The target is a bacterial phosphohydrolase.

Target sequence: MTEPKQGWFQTSTGTQFTLPNFNPRLIDIEDIAHALSQQCRFNGHTWNFYSVAEHSVRVSKEVPVEDRLWGLLHDASEAYLGDVVKPLKVLLPDYQKMEDDLMRVICGVFDLPSRMPESVKRADLVLLATERRDMTFDLDSNNVAVWDDLVGVDPLVGRISSWSYIEAKQRFLQRFEELT

Starting nanobody (VHH) sequence, with residues numbered sequentially along each chain: QVQLVESGGGSVQAGGSLRLSCAASGRTLRTVNMAWFRQAPGKERENVAVIRGYTGRTYYAESVKGRFTISRDNAKNTVYLQMNSLKPEDTAVYYCAAEELSADYTYGPSDFDYWGQGTQVTVSS

Co-folded model of the target and the binder:
């Protein structure tokens, strides 16, 4: 017998969002944009504020037309589950499963294929390399730690000048309108 | 919670056109999937067209592809069905319906939560 262990929290639109059984009716783009715009990338260890929402908008601009909405929403589950750094996430298999389950629900709501396109995976790595260059401390040192995931990945030419959380939310929603 | 009011039905000669409207209240069109169904006398209610909430992606029954177009105006909270090249077989009561957002792509009558009262479309030879 299934024994549900339902918890909940209130979202920015006032929705009672339940987990671990995810209800597609409770998914709301306004909540996603709001939460992601206030979530720091890199667990907050950038030299200036840099949001998951800004990251998502930038990824959406680096993929083919058919993949742009997937790029914008590729981290949408983090609006409800938080942004957990990869080394910690690897240690939390139940969290990883919930993240995958929620992303599947989100894909259904927004008519996305359930599997992340290869173009989005590549764009995410390119943005990671760019963000390491522009948003983390001093890369001029000869003694900079090697980021294994970035070996052979070239950053974008342009530099990131990061957005406030207000601007990030606005640009995320504007991008969503452009792509739907 | 969601109220749906159809309009635009009527009588037309075969080969003619009609445009149905469905005004929604209680929810914005982005938060529900909207559909048109039809029911001819003695037949079961069948899906004609669907427009999905957030993406606006559309789906059509094979019998109407190329002739019917579902669309919406989010500012007016209204869904439309443009029916061109009408045939006598299109004679039916047309219903507007809404369902809560889902991860499924099934569009039978039992999948829809809210219904309008229907509008008659009659296509004469």
């Amino acid at each position: 017998m299934t024994e549900p262990k339902q918890g909940w929290f209130q979202t920015s639109t006032g929705t009672q969002f339940t987990l671990p059984n995810f209800n597609p009716r409770l998914i709301d783009i306004e909540d996603i944009a709001h939460a992601l715009s206030q979530q720091c990338r890199f667990n907050g260890h950038t030299w200036n504020f840099y949001s998951v929402a800004e990251h998502s908008v930038r990824v959406s601009k680096e993929v083919p037309v058919e993949d742009r909405l997937w790029g914008l929403l590729h981290d949408a589950s983090e609006a409800y589950l938080g942004d957990v750094v990869k080394p910690l996430k690897v240690l939390l298999p139940d969290y990883q499963k919930m993240e995958d389950d929620l992303m599947r629900v989100i894909c259904g709501v927004f008519d996305l294929p359930s599997r992340m396109p290869e173009s989005v995976k590549r764009a995410d790595l390119v943005l990671l390399a760019t963000e390491r260059r522009d948003m983390t401390f001093d890369l001029d040192s000869n003694n900079v730690a090697v980021w294994d995931d970035l070996v052979g990945v070239d950053p974008l030419v342009g530099r990131i000048s990061s957005w406030s959380y207000i601007e990030a939310k606005q640009r995320f929603l504007q991008r969503f309108e452009e792509l739907t | 919670q969601v109220q749906l009011v159809e309009s635009g039905g009527g009588s037309v000669q075969a080969g003619g056109s009609l445009r149905l409207s469905c005004a929604a209240s209680g929810r914005t069109l982005r938060t529900v999937n909207m559909a048109w169904f039809r029911q001819a006398p003695g037949k079961e209610r069948e899906n004609v067209a669907v427009i999905r909430g957030y993406t606006g992606r559309t789906y059509y029954a094979e019998s109407v592809k190329g002739r019917f177009t579902i669309s919406r105006d989010n500012a007016k909270n209204t869904v439309y069905l443009q029916m061109n090249s009408l045939k006598p077989e299109d004679t039916a009561v047309y219903y507007c319906a809404a369902e809560e957002l889902s991860a499924d792509y099934t569009y039978g009558p039992s999948d829809f939560d809210y219904w309008g009262q229907g509008t008659q479309v009659t296509v004469s030879s």

All structures and changes in binding described here come from computation, and none is measured in the lab.

## Design 1: R52H

R52H replaces an arginine in the binder's CDR2 with a shorter, mostly neutral histidine. The starting nanobody, which is the first working design, has no reliable placement on the target, so R52 has no assignable contacts. Introduced into the binder, R52H lowers predicted affinity. The variant is not reliably placed either, which leaves the loss unexplained, and the edit is dropped.

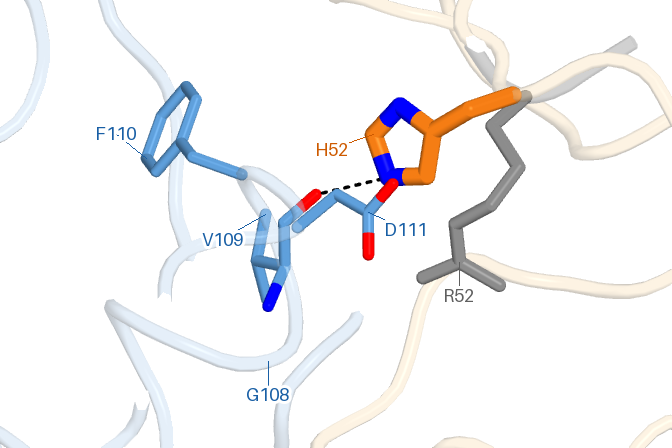
R52H with target G108, V109, F110 and D111, showing the old side chain in gray, the new one in orange and the target's residues in blue. Dashes in these pictures mark polar contacts in a single prediction; the text follows the consensus of the predictions, so the two can differ.

## Design 2: A103P

A103P puts proline in place of a CDR3 alanine with no established partner. The variant is predicted to be a worse binder than the working design and is set aside. Its position remains uncertain. Proline may restrict the loop unfavorably, but no contacts confirm this.

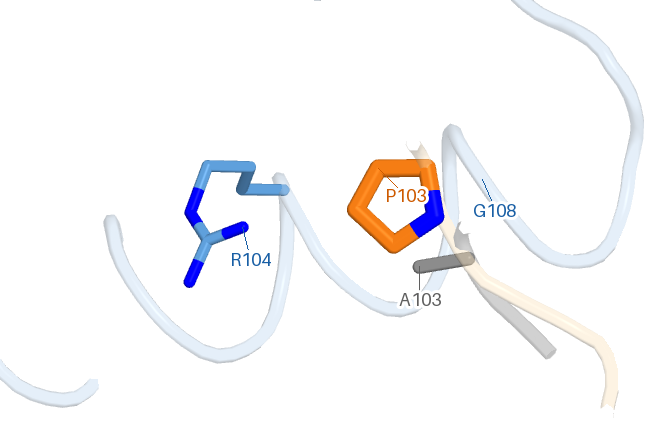
A103P with target R104 and G108.

## Design 3: R30T

R30T trades a long, positive CDR1 side chain, whose contacts are undetermined, for a small polar one. With this edit, modelled binding gets worse, so R30 stays. The binder still has no settled site, and the effects of charge and reach cannot be separated.

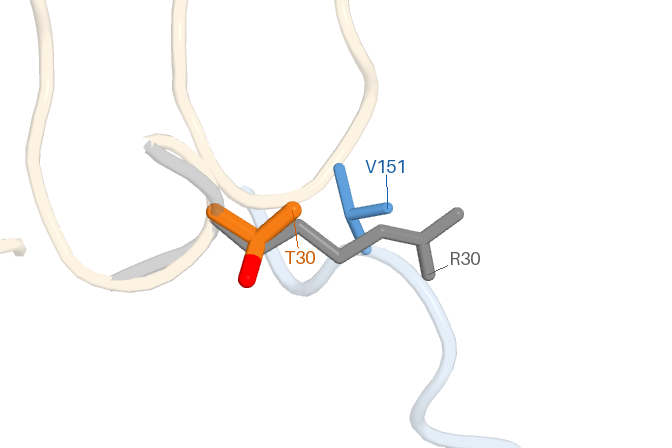
R30T with target V151, the old binder laid onto the new pose.

## Design 4: Y105F

Y105F removes the hydroxyl from a CDR3 tyrosine with no defined contacts. The variant shows poorer predicted binding and is not kept. Since the ring is preserved, the hydroxyl seems useful, although the complex is too uncertain to show how.

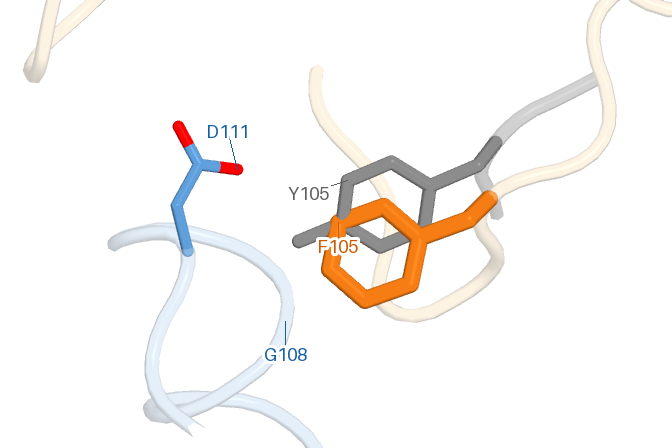
Y105F with target G108 and D111.

## Design 5: R57F

R57F exchanges a CDR2 arginine, its partners unknown, for a hydrophobic ring. The edit is computed to be affinity-lowering and is discarded. No trustworthy arrangement of the two proteins emerges to explain why.

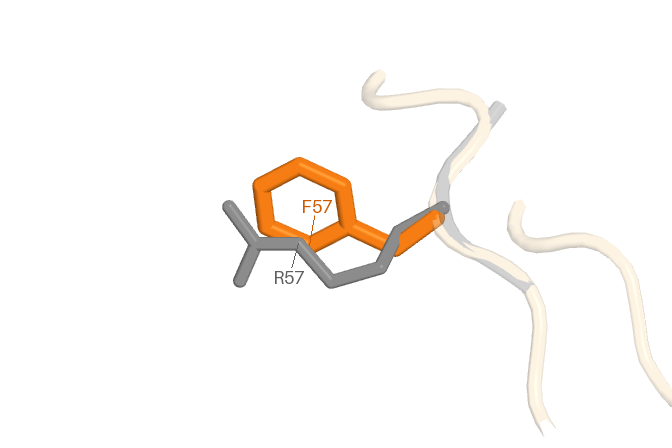
R57F, with the old binder laid onto the new pose and no target residue close enough to draw.

## Design 6: L101Y

L101Y replaces a CDR3 leucine that has no assignable contacts with a larger aromatic residue. Once in the binder, it compromises predicted affinity, and the working design is unchanged. Placement stays unresolved, so a poor fit of the rigid ring is only a possibility.

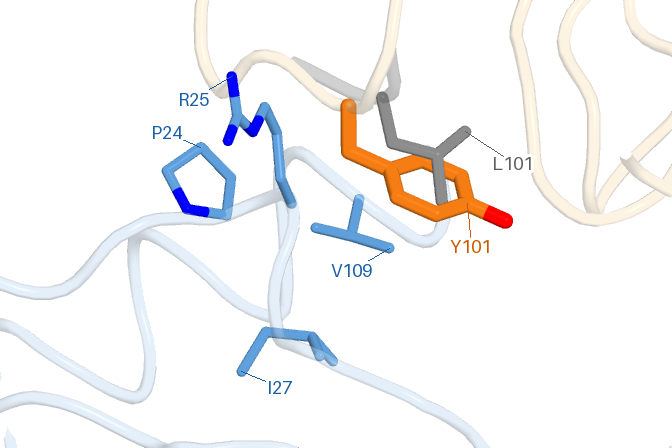
L101Y with target P24, R25, I27 and V109.

## Design 7: R57E

R57E reverses the charge at a CDR2 position whose contacts are still undefined. The variant is expected to bind the target less well than the working design and is dropped. It has no dependable pose. With both phenylalanine and glutamate faring worse, arginine's charge or length may matter here.

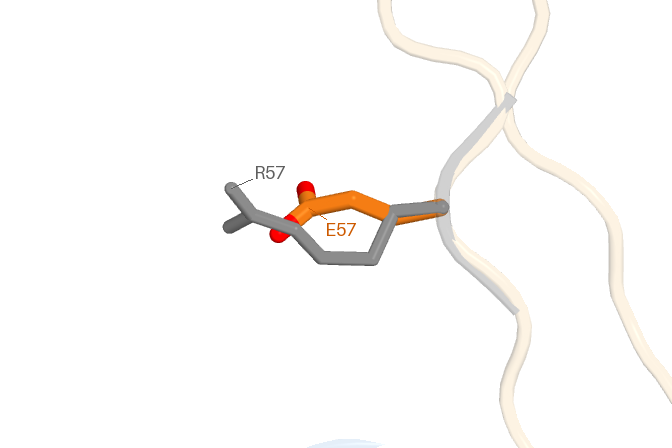
R57E, with the old binder laid onto the new pose and no target residue near enough to show.

## Design 8: T55M

T55M swaps a small CDR2 threonine, with no known partner, for a longer, nonpolar methionine. Here, predicted binding gets worse, and T55 is retained. Added bulk or the missing hydroxyl could be responsible, but the binder's location is too doubtful to tell.

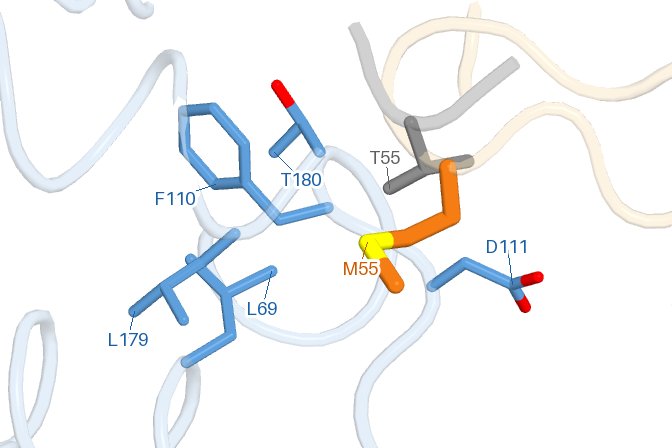
T55M with target L69, F110, D111, L179 and T180.

## Design 9: L101Q

L101Q puts a flexible amide side chain in place of the CDR3 leucine, which has no established contacts. The variant shows far better predicted binding and becomes the working design.

The nanobody now takes a well-defined position. Its Q101 hydrogen bonds to the backbone of target P24 and I27 and rests against target R25. An amide can both donate and accept hydrogen bonds, so it probably suits this exposed backbone better than nonpolar leucine or bulky tyrosine.

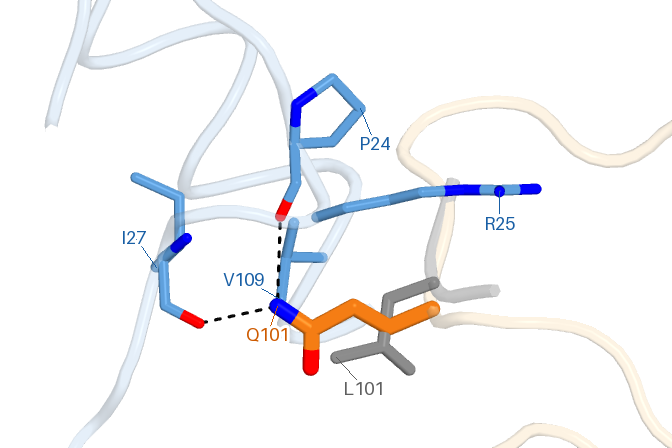
L101Q with target P24, R25, I27 and V109.

## Design 10: T55Y

T55Y enlarges a CDR2 residue that, in the working design, lies against target F110 and D111 and hydrogen bonds to D111. The edit is predicted to be strongly affinity-lowering and is rejected. The defined pose disappears. Tyrosine carries its hydroxyl much farther from the backbone, and this result, together with T55M, suggests limited room at the position.

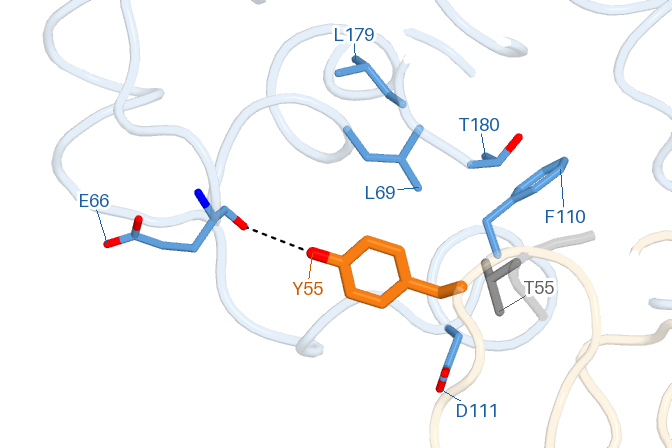
T55Y with target E66, L69, F110, D111, L179 and T180.

## Design 11: T55S/Q101L

T55S removes a methyl group from the threonine touching target F110 and D111. Q101L restores leucine where glutamine bonds to the backbone of target P24 and I27 and contacts R25. Introduced together, the edits sharply reduce predicted affinity, and neither is kept.

The binder can no longer be placed reliably. Undoing the glutamine gain could account for this, so the pair says little about whether serine alone is tolerated at position 55.

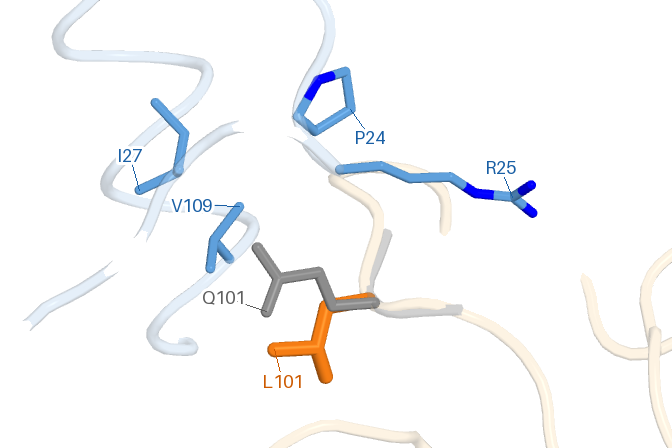
Q101L with target P24, R25, I27 and V109.

## Design 12: D113M

D113M replaces the CDR3 aspartate that forms a salt bridge with target R25. The variant is predicted to be about as good a binder as the working design, which keeps D113. Methionine makes no persistent target contact. The salt bridge therefore seems to add little, perhaps because pairing these charges barely repays the cost of taking them out of water.

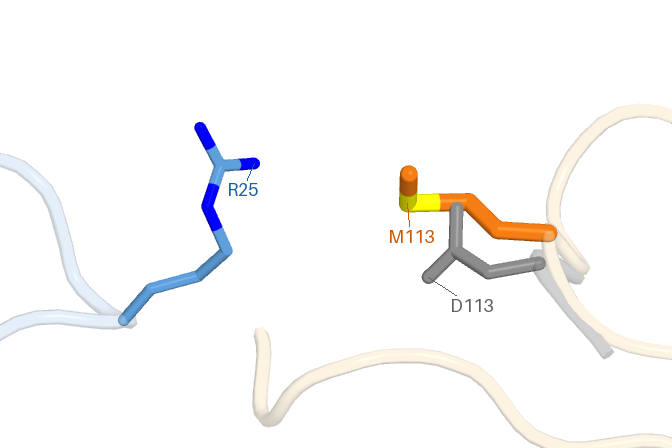
D113M with target R25.

## Design 13: R52K

R52K keeps the positive charge of a CDR2 arginine that lies against target D111, forms a salt bridge with it and hydrogen bonds to the backbone of target G108. With lysine, modelled binding gets far worse, and R52 stays.

The complex loses its settled geometry. Arginine's broad guanidinium group can engage a carboxylate and a backbone carbonyl at once. Neither lysine nor histidine offers the same reach and spread of donors, which may explain why both fall short.

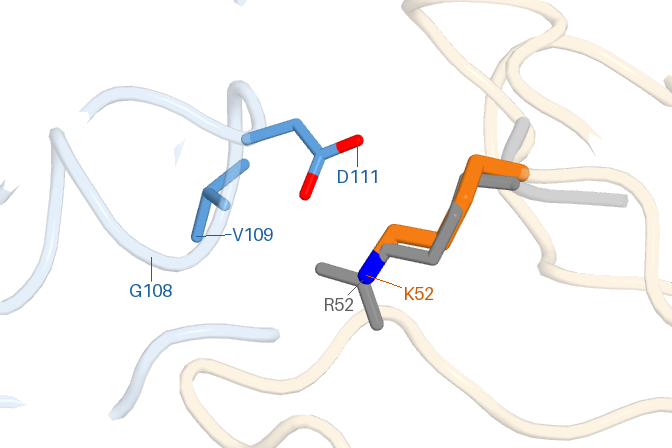
R52K with target G108, V109 and D111.

## Design 14: E100Y

E100Y substitutes an aromatic ring for the CDR3 glutamate that leans on target R25. The variant shows essentially unchanged predicted binding and is not carried forward. Y100 also lies against R25, while binder R57 gains a hydrogen bond to the backbone of target D111. Either side chain can apparently supply the contact with R25, so a negative charge seems unnecessary here.

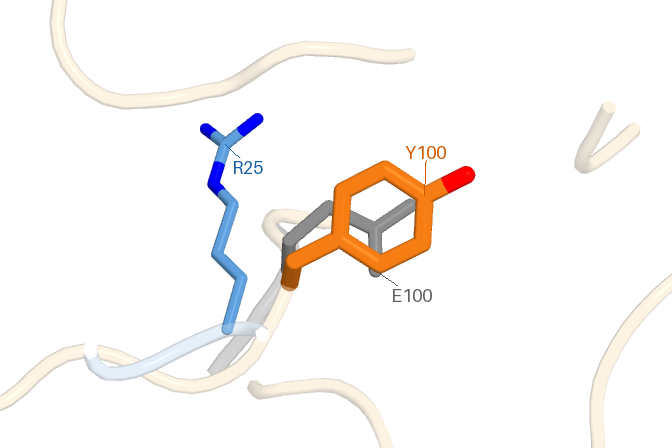
E100Y with target R25.

## Design 15: S102N

S102N changes a CDR3 serine that only grazes target P24, G108 and V109. The edit is computed to be affinity-enhancing and joins the working design. N102 brushes the same residues just as lightly, so the contacts do not explain the gain. An effect on the loop's preferred shape is possible.

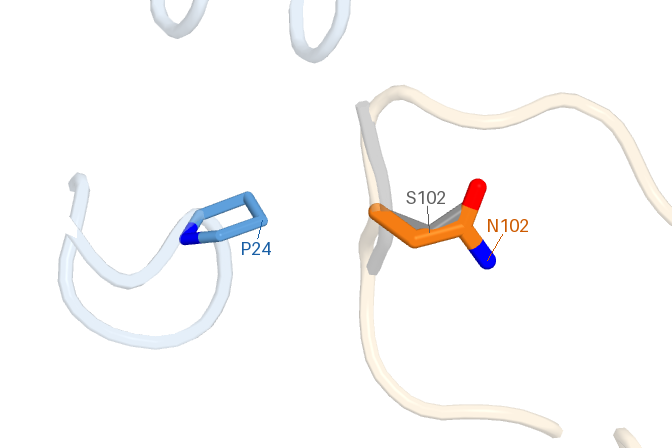
S102N with target P24.

## Design 16: T31K

T31K places a long, positive side chain at a CDR1 position with no lasting target contact. Added to the binder, it improves predicted affinity and is carried forward. K31 forms a salt bridge with target D28. Lysine probably helps by reaching an acidic loop residue that the short, neutral threonine leaves unpaired.

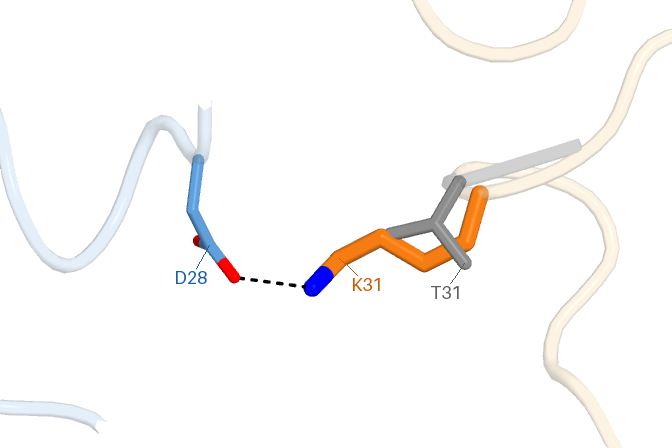
T31K with target D28.

## Design 17: L29I/E99Q

L29I shifts the branch point of a CDR1 side chain, and E99Q removes a negative charge from CDR3. Neither original residue touches the target consistently. The variant is predicted to be a better binder than the working design, and both edits are kept.

The new residues also lack steady target contacts, but the interface shifts elsewhere. Binder R52 gains a hydrogen bond to the backbone of target V109, and binder Y105 settles against target G108. Binder Q101 now rests on target V109, giving up its contact with R25 and its backbone hydrogen bonds to P24 and I27. The gain may come from an indirect adjustment of the loops, and it cannot be assigned to either edit alone.

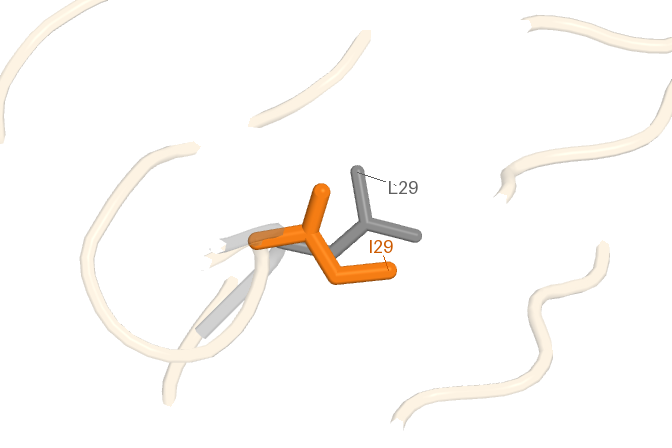
L29I, with no target residue close enough to draw.

## The best design and what the predictions favor

The best design overall is L29I/T31K/E99Q/L101Q/S102N. It is predicted to bind far better than the starting nanobody, and its interface is modelled with confidence.

Final sequence: QVQLVESGGGSVQAGGSLRLSCAASGRTIRKVNMAWFRQAPGKERENVAVIRGYTGRTYYAESVKGRFTISRDNAKNTVYLQMNSLKPEDTAVYYCAAQEQNADYTYGPSDFDYWGQGTQVTVSS

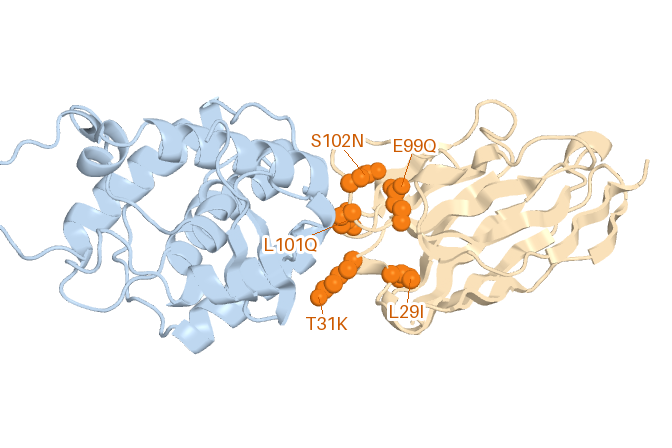
The whole final complex, with the target in pale blue, the binder in pale orange and the side chains that differ from the start as orange spheres.

The predictions favor a CDR2 fitted closely to target residues G108 to D111. Binder position 52 calls for arginine, which pairs with target D111 and bonds to the backbone of G108 and V109. Position 55 suits a compact threonine, touching target F110 and hydrogen bonding to D111. Binder R57 bonds to the D111 backbone. Binder Y54 lies against target I29, V109, F110 and F176 and bonds to the I29 backbone, which suggests an aromatic anchor, although no edit tests it.

In CDR3, glutamine at binder position 101 gives the one large predicted gain. Its initial backbone hydrogen bonds are absent from the final complex, so the preference for glutamine is firmer than the explanation. Asparagine is favored over serine at 102. Binder A103 fits against target P24 and G108, and binder Y105 hydrogen bonds to the G108 backbone. Binder positions 100 and 113, which face target R25, each tolerate an uncharged replacement.

In CDR1, the predictions favor long, positive side chains opposite acidic ones. Binder K31 pairs with target D28, while binder R30 pairs with target E177 and hydrogen bonds to T180. The binder's I29 and Q99 are supported only as a pair.

The edits to avoid, going by the largest predicted losses, are R52K, T55Y and T55S/Q101L. The predictions also disfavor R52H, T55M, R57F, R57E, R30T, L101Y, A103P and Y105F, although those comparisons come from a binder with no settled position on the target.